# Mutating a nanobody against a bacterial DUF4258 domain-containing protein

Target, a bacterial DUF4258 domain-containing protein: MLKEREISEEWVWRTINNSDWENIGEDNNIHYFKSIVEHKEQVLHVVVNPHISPKKVVTVFFDRRARRQK

Starting nanobody, numbered sequentially along the chain: QWQLVESGGGLVQAGGSLRLSCTASGFTDFRGFVGWYRQTAGNEREWVAFILRSGSTGYADSVEGRFTISRDNAKNTVYLQMNSLKPEDTAVYYCAASRYEGRLYVLGEYWGQGTPVTVSS

Here is the predicted structure of the unmutated complex.
Amino acid sequence: MLKEREISEEWVWRTINNSDWENIGEDNNIHYFKSIVEHKEQVLHVVVNPHISPKKVVTVFFDRRARRQK
Amino acid sequence: QWQLVESGGGLVQAGGSLRLSCTASGFTDFRGFVGWYRQTAGNEREWVAFILRSGSTGYADSVEGRFTISRDNAKNTVYLQMNSLKPEDTAVYYCAASRYEGRLYVLGEYWGQGTPVTVSS
Repeated sequence: MLKEREISEEWVWRTINNSDWENIGEDNNIHYFKSIVEHKEQVLHVVVNPHISPKKVVTVFFDRRARRQK
Repeated sequence: QWQLVESGGGLVQAGGSLRLSCTASGFTDFRGFVGWYRQTAGNEREWVAFILRSGSTGYADSVEGRFTISRDNAKNTVYLQMNSLKPEDTAVYYCAASRYEGRLYVLGEYWGQGTPVTVSS
């Protein structure tokens, strides 16, 4: 798992537990999205693999292409 | 502390239906990720279905089209409606809730006791 120096664990918590929106990708992972006010309102994108126990965060990054689905 | 209790398991003929319930107590917020898993003797638990906070759902290929996961937040309950049951669906079914606890990039998991389902041919 690759950590970004500028990504707070609290932002990851917020994004998984209180996301702005979610979807299930073609990879069958869960994709969580949250706008992070403290980071210029950029969207944090957290990917979780729900098929293993315990479930793990696969990747975390700011996603400039993310858009909330209508 | 979360307590999860599964119910609704039993014996059913192939082609029949059952509805499993997973009811949470001890938490004020049972609206996050909930999944159903199943296990046969001597094997690892396998994922069956999950439901997200948004209401979005996912299913294992082996059950898609036959099983439906749903949620009633007012009752702190998640359901698994199992239709067109087959003998290979025989297993102990577990529900599990997950949340991120804020460290180590690993989610915390809270499991029920399991409810056995037997599908006779």

All structures and binding effects here are a prediction model's presumably sensible guesses, and none has been measured.

## Trial 1: p.Phe50Ser and p.Glu109Arg

Phe50 in CDR2 rests on the target's Ile24, Ile30 and Pro50, while Glu109 in CDR3 forms a salt bridge with its Lys55. With serine and arginine there, computed binding drops sharply, and no reliable complex emerges. Serine probably gives up hydrophobic contact, and arginine would face a like charge.

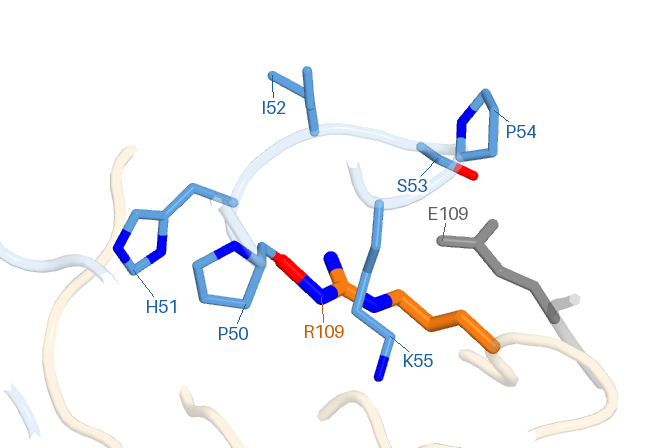
The p.Glu109Arg mutation, old side chain gray and new orange, with target residues including Ser53, Pro54 and Lys55 in blue. In every panel, a dashed line is a polar contact in that particular model; the text goes by what most predictions agree on, which may be fewer bonds.

## Trial 2: p.Phe33Tyr and p.Gly108Ala

Phe33 in CDR1 lies against target Ile30, Pro50 and Lys55; Gly108 in CDR3 has no stable partner. Adding a hydroxyl and a methyl, respectively, is predicted to be beneficial, and both mutations are carried forward.

Tyr33 keeps target Ile30 and Lys55, while Ala108 stays out of contact. Binder Arg53 settles against target Asn18, but binder Trp47 and Phe50 lose contacts, so the gain has no obvious explanation.

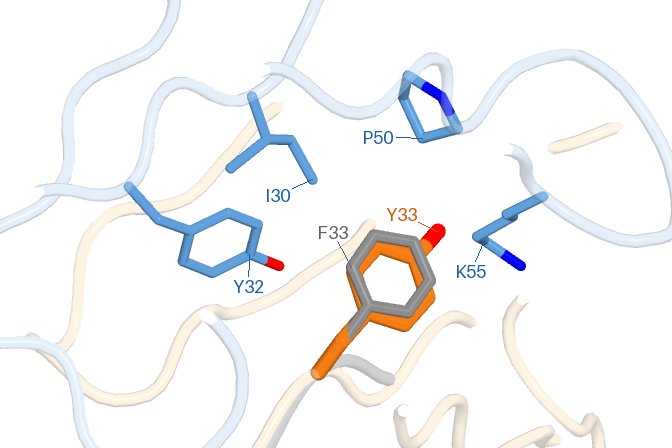
The p.Phe33Tyr mutation beside target Ile30, Tyr32, Pro50 and Lys55.

## Trial 3: p.Leu52Arg and p.Ser54Tyr

In CDR2, Leu52 touches target Glu22 and Ile30, and Ser54 hydrogen-bonds to that glutamate. The arginine and tyrosine variant is predicted to bind far worse and cannot be placed reliably. Arginine could in principle pair with Glu22, but the larger side chains may crowd the site.

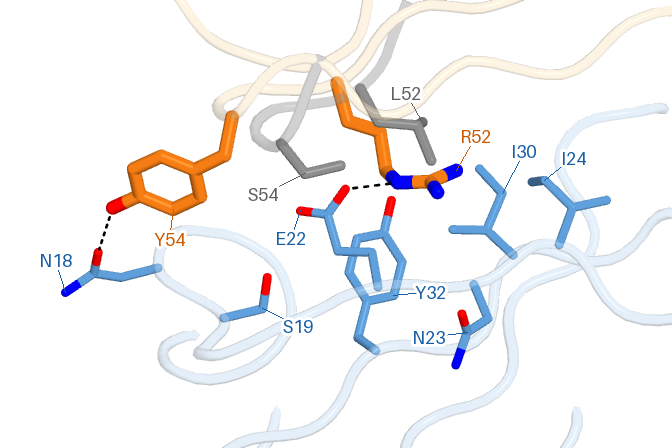
The p.Leu52Arg and p.Ser54Tyr mutations near target Glu22, Ile24 and Ile30.

## Trial 4: p.Arg53Ile and p.Tyr100Phe

Arg53 in CDR2 hydrogen-bonds to target Asn18 and the Asn17 backbone; Tyr100 in CDR3 covers target Val12, Trp13 and Ile16. With both made less polar, predicted affinity decreases steeply. Phe100 preserves the ring's contacts and adds target Val57, whereas Ile53 only grazes target Ser19 and Glu22. Losing arginine's hydrogen bonds seems the likelier cause, though neither mutation is tested alone.

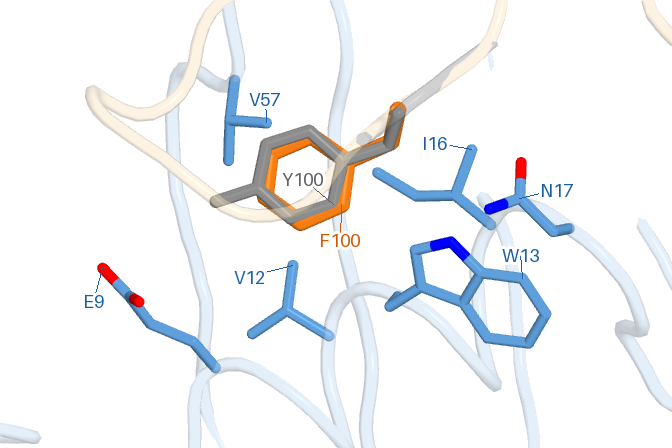
The p.Tyr100Phe mutation with target Val12, Trp13, Ile16 and Val57.

## Trial 5: p.Leu52Asn and p.Ser98Tyr

Binder Leu52, against target Glu22 and Ile30, becomes asparagine, and CDR3's Ser98, hydrogen-bonded to target Lys55, becomes tyrosine. The pair underperforms badly in silico, with no convincing binding mode. Asparagine may be too polar for Ile30, and tyrosine too bulky beside Lys55.

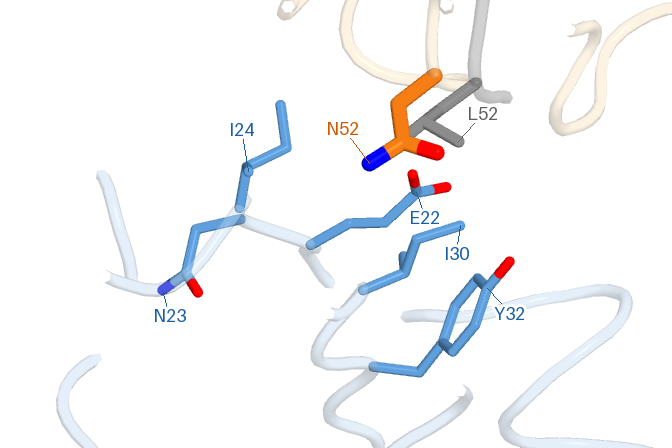
The p.Leu52Asn mutation with target Glu22, Ile24 and Ile30.

## Trial 6: p.Asp29Asn, p.Leu52Lys and p.Arg53Lys

Asp29 in CDR1 brushes target Asn17, while binder Leu52 and Arg53 engage the target around Ile30 and Asn18. Computed binding goes far down when all three change, and the docking becomes uncertain. Lysine plausibly replaces neither leucine's nonpolar surface nor arginine's hydrogen-bonding geometry.

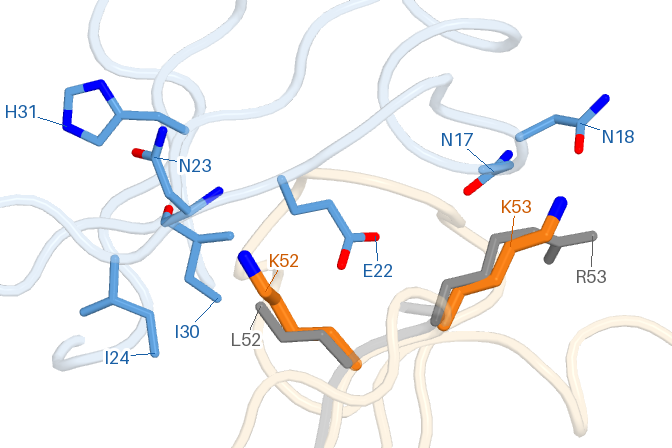
The p.Arg53Lys and p.Leu52Lys mutations, overlaid on the earlier pose, near target Asn17, Asn18, Glu22 and Ile30.

## Trial 7: p.Gly102Pro and p.Val106Glu

In CDR3, Gly102 skims target Glu9 and Trp13, and Val106 leans on target Pro54. Proline and glutamate here are predicted to be deleterious. Yet Pro102 meets Trp13, Glu106 retains Pro54, and binder Tyr100 reaches target Val57. The contacts do not explain the loss; loop strain or a partly buried charge might.

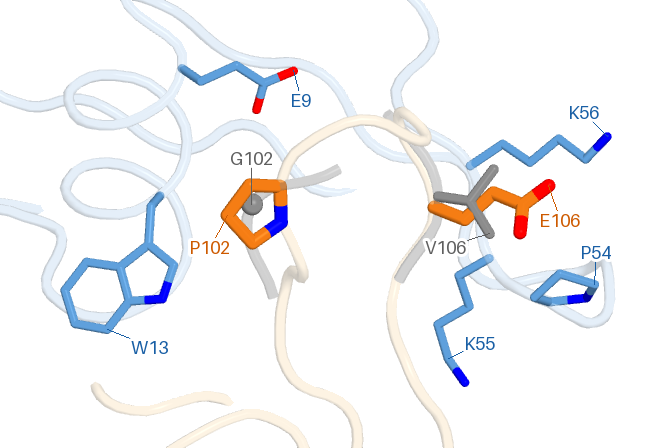
The p.Val106Glu and p.Gly102Pro mutations with target Glu9, Trp13 and Pro54.

## Trial 8: p.Tyr33Gln, p.Leu52Ile and p.Gly102Lys

Binder Tyr33 and Leu52 share target Ile30, and binder Gly102 lies at the edge of target Trp13. The triple mutant is predicted to bind much worse. Gln33 and Ile52 keep their predecessors' partners, while Lys102 finds none. Despite some new contacts, the binder's Arg53, Ser54 and Ser98 lose hydrogen bonds, suggesting a less favorable seating.

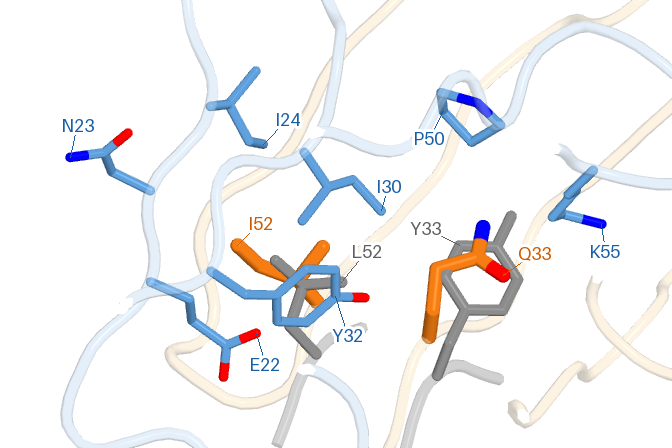
The p.Leu52Ile and p.Tyr33Gln mutations with target Glu22, Ile24, Ile30 and Lys55.

## Trial 9: p.Tyr33His and p.Gly102Glu

Histidine replaces the binder's tyrosine on target Ile30 and Lys55, and glutamate replaces its glycine near target Glu9. Predicted affinity decreases greatly, leaving no trustworthy structure. The smaller, more polar ring may cover Ile30 poorly, and the glutamates may repel.

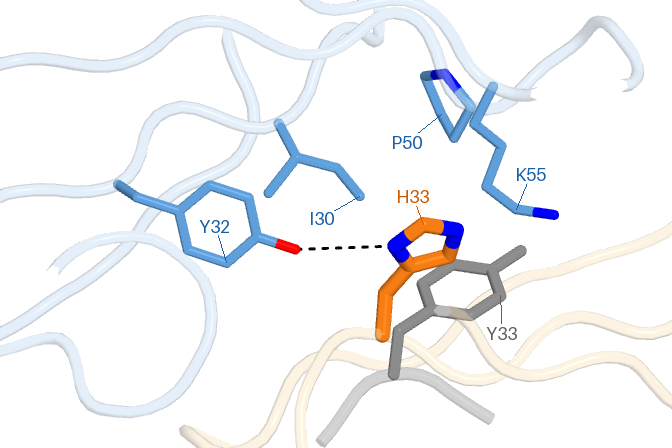
The p.Tyr33His mutation with target Ile30, Tyr32, Pro50 and Lys55.

## Trial 10: p.Phe30Asp and p.Val106Glu

Phe30 in CDR1 makes no lasting target contact; binder Val106 touches target Pro54. Making both acidic is predicted to be strongly deleterious, and the complex is poorly defined. Glu106 again appears in a losing variant, but removing Phe30 could also unsettle CDR1.

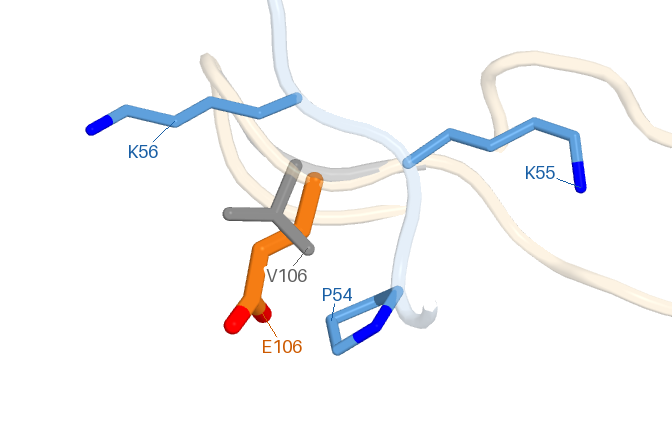
The p.Val106Glu mutation beside target Pro54, Lys55 and Lys56.

## Trial 11: p.Leu52Arg and p.Tyr100His

Binder Leu52 sits on target Glu22 and Ile30, and binder Tyr100 on the target helix bearing Trp13. With arginine and histidine, computed binding plunges and no dependable pose remains. Both mutations put more polar groups against hydrophobic surface, which may be the cost.

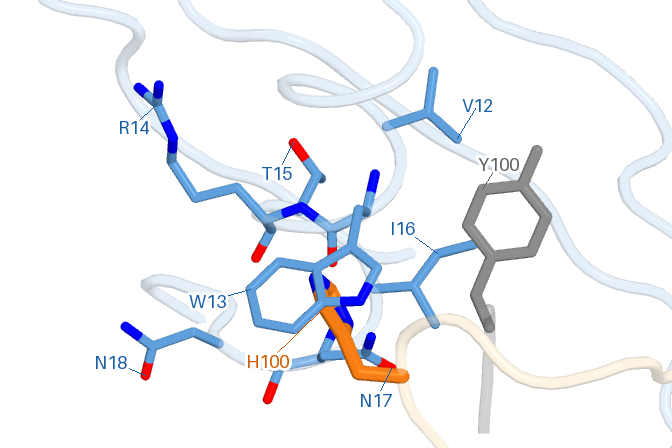
The p.Tyr100His mutation, overlaid on the earlier pose, with target Val12, Trp13, Ile16 and Asn17.

## Trial 12: p.Tyr33Trp, p.Tyr105Trp and p.Leu107Asp

In CDR3, Tyr105 and Leu107 pair backbone to backbone with target Val57 and Lys55, and the leucine nestles against target Ile16 and Val48. Binder Tyr33 covers target Ile30 and Lys55. This variant underperforms by a wide margin in silico and has no credible placement. Burying aspartate is probably expensive, although either tryptophan could also clash.

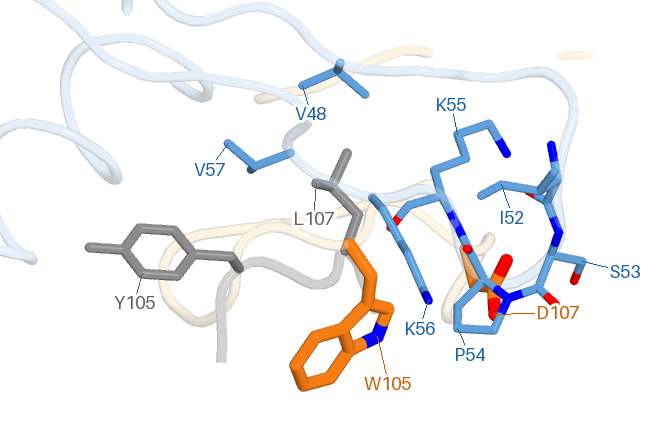
The p.Leu107Asp and p.Tyr105Trp mutations, overlaid on the earlier pose, near target Val48, Lys55 and Val57.

## Trial 13: p.Gly58Gln and p.Tyr105Leu

Gly58 in CDR2 has no regular partner, and binder Tyr105 lies on target Val12 and Val57. With glutamine and leucine, the nanobody is predicted to bind better and becomes the best design so far.

Gln58 reaches target Ile24 and hydrogen-bonds to target Asn28 and His51. Leu105 keeps the backbone pairing and touches target Met1, Leu2 and Val57. The binder's Trp47, Phe50 and Leu52 regain contacts, though its Glu109 loses a hydrogen bond to target Ser53. Glutamine plausibly extends the interface, but either mutation could contribute.

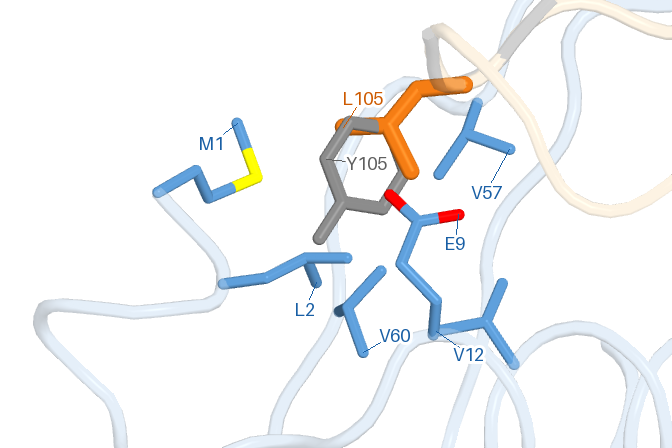
The p.Tyr105Leu mutation with target Met1, Leu2, Val12 and Val57.

## Trial 14: p.Tyr33Asp, p.Gly102Leu and p.Glu109Asp

Binder Tyr33 and Glu109 both engage target Lys55, while binder Gly102 lightly contacts target Glu9 and Trp13. Mutating all three sends computed binding far down. Leu102 gains helix contacts and Asp109 keeps the salt bridge, but Asp33 trades target Ile30 and Lys55 for Tyr32, close to target Glu22. Repulsion and the missing ring are likely penalties.

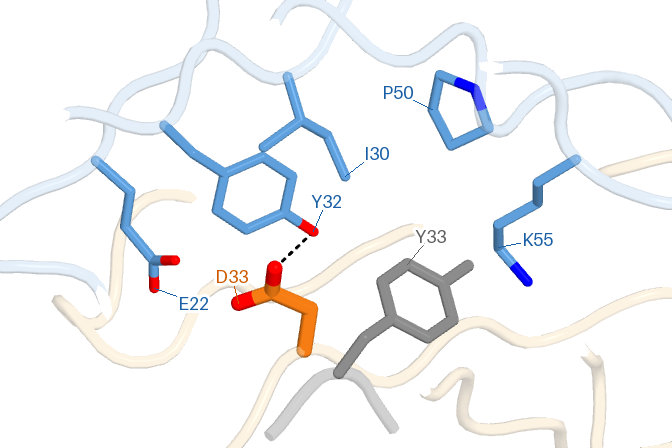
The p.Tyr33Asp mutation with target Glu22, Ile30, Tyr32 and Lys55.

## Trial 15: p.Tyr33Pro and p.Leu105Phe

Binder Tyr33 spans target Ile30 and Lys55, and binder Leu105 meets target Met1, Leu2 and Val57. Proline and phenylalanine are predicted to be highly deleterious together. Phe105 retains Leu2 and Val57, but Pro33 touches only target Tyr32, and the binder's Arg53 and Arg99 let go of target Asn17. Proline may both vacate the ring's site and distort CDR1.

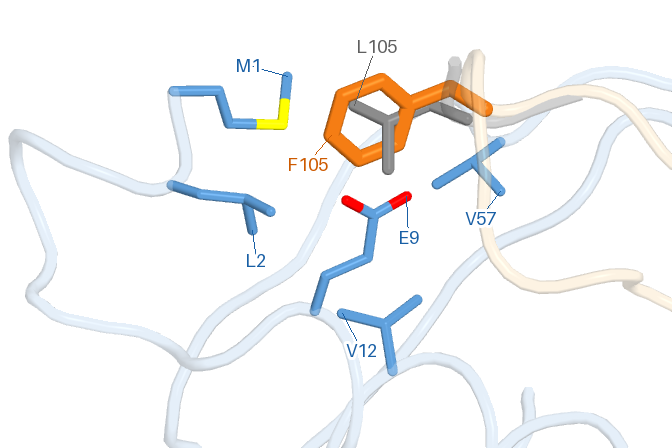
The p.Leu105Phe mutation with target Met1, Leu2 and Val57.

## Trial 16: p.Gly32Ala, p.Leu104Gly and p.Glu109Asp

Gly32 in CDR1 lacks a consistent contact; in CDR3, Leu104 grazes target Glu9 and Glu109 pairs with target Lys55. Predicted affinity increases, and all three mutations are kept.

Ala32 touches target Ile16 and makes a backbone hydrogen bond to target Tyr32. Gly104 remains peripheral, and Asp109 preserves the salt bridge. Alanine provides the visible change, but a more relaxed CDR3 could matter as much.

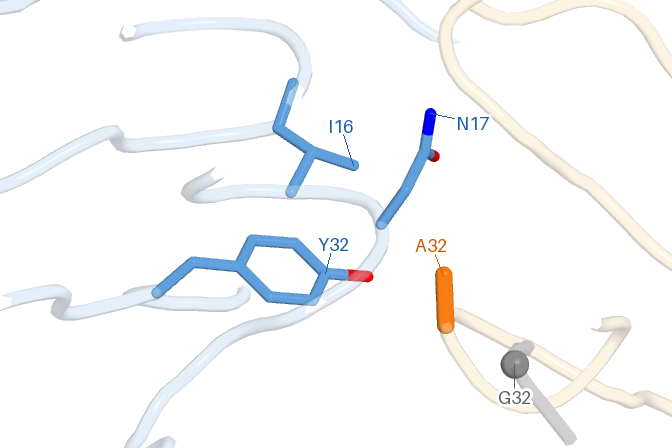
The p.Gly32Ala mutation with target Ile16, Asn17 and Tyr32.

## Trial 17: p.Ala32Gly and p.Leu105Tyr

Binder Ala32, on target Ile16 and Tyr32, and binder Leu105, on target Leu2 and Val57, revert to their starting residues. The pair is predicted to be neutral, so the best design so far stands.

Gly32 loses alanine's contacts, while Tyr105 touches target Glu9, Val12 and Val57 and keeps the backbone pairing. Either the effects cancel, or the earlier gains owe more to the accompanying mutations.

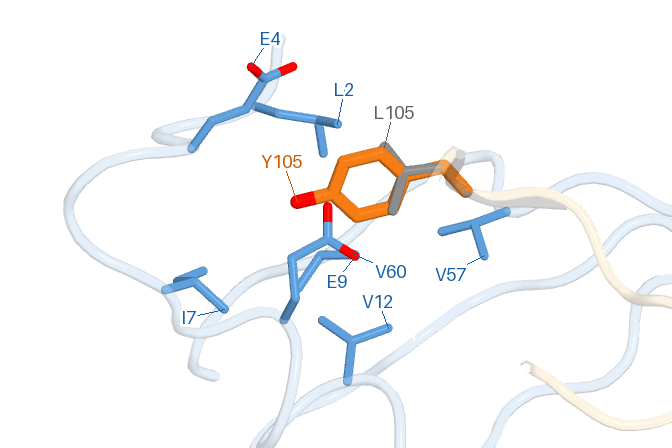
The p.Leu105Tyr mutation with target Leu2, Glu9, Val12 and Val57.

## The final design and what the predictions favor

The overall best comes from trial 16 and is predicted to bind far better than the start, with a confidently modelled interface. It carries p.Gly32Ala, p.Phe33Tyr, p.Gly58Gln, p.Leu104Gly, p.Tyr105Leu, p.Gly108Ala and p.Glu109Asp.

Final sequence: QWQLVESGGGLVQAGGSLRLSCTASGFTDFRAYVGWYRQTAGNEREWVAFILRSGSTQYADSVEGRFTISRDNAKNTVYLQMNSLKPEDTAVYYCAASRYEGRGLVLADYWGQGTPVTVSS

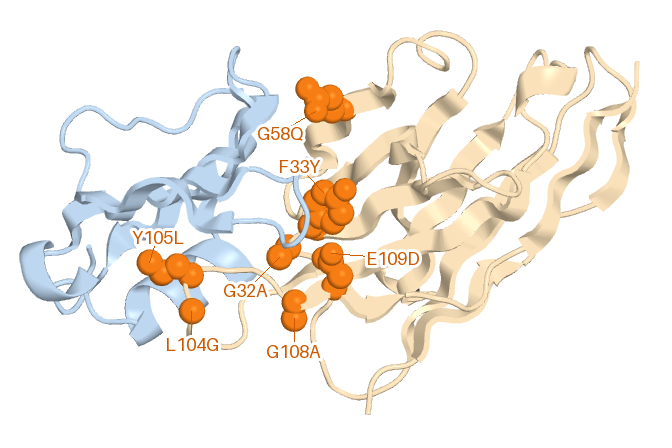
The final complex, target pale blue and binder pale orange, with side chains that differ from the start as orange spheres.

Because mutations always come in groups, individual preferences are inferences. The predictions favor hydrophobic cover for the target's Ile24 and Ile30 patch, supplied by binder Phe50, Leu52 and a tyrosine or phenylalanine at 33. In CDR3, they favor Tyr100 on the target helix, Val106 on target Pro54, Leu107 against target Ile16 and Val48, and leucine or tyrosine at 105, with the backbone pairing intact.

Around this core they favor matched polar groups, binder to target: Arg53 to Asn17 and Asn18, Ser54 to Glu22, Gln58 to Asn28 and His51, and both Ser98 and an acidic residue at 109 to Lys55.

They argue against charge at binder positions 52, 106 and 107, a positive residue at 109, bulk at 54 and 98, and smaller polar residues or proline at 33. Extra contacts are no reason to give up the existing hydrogen bonds, since several variants gain some and are still predicted to bind worse.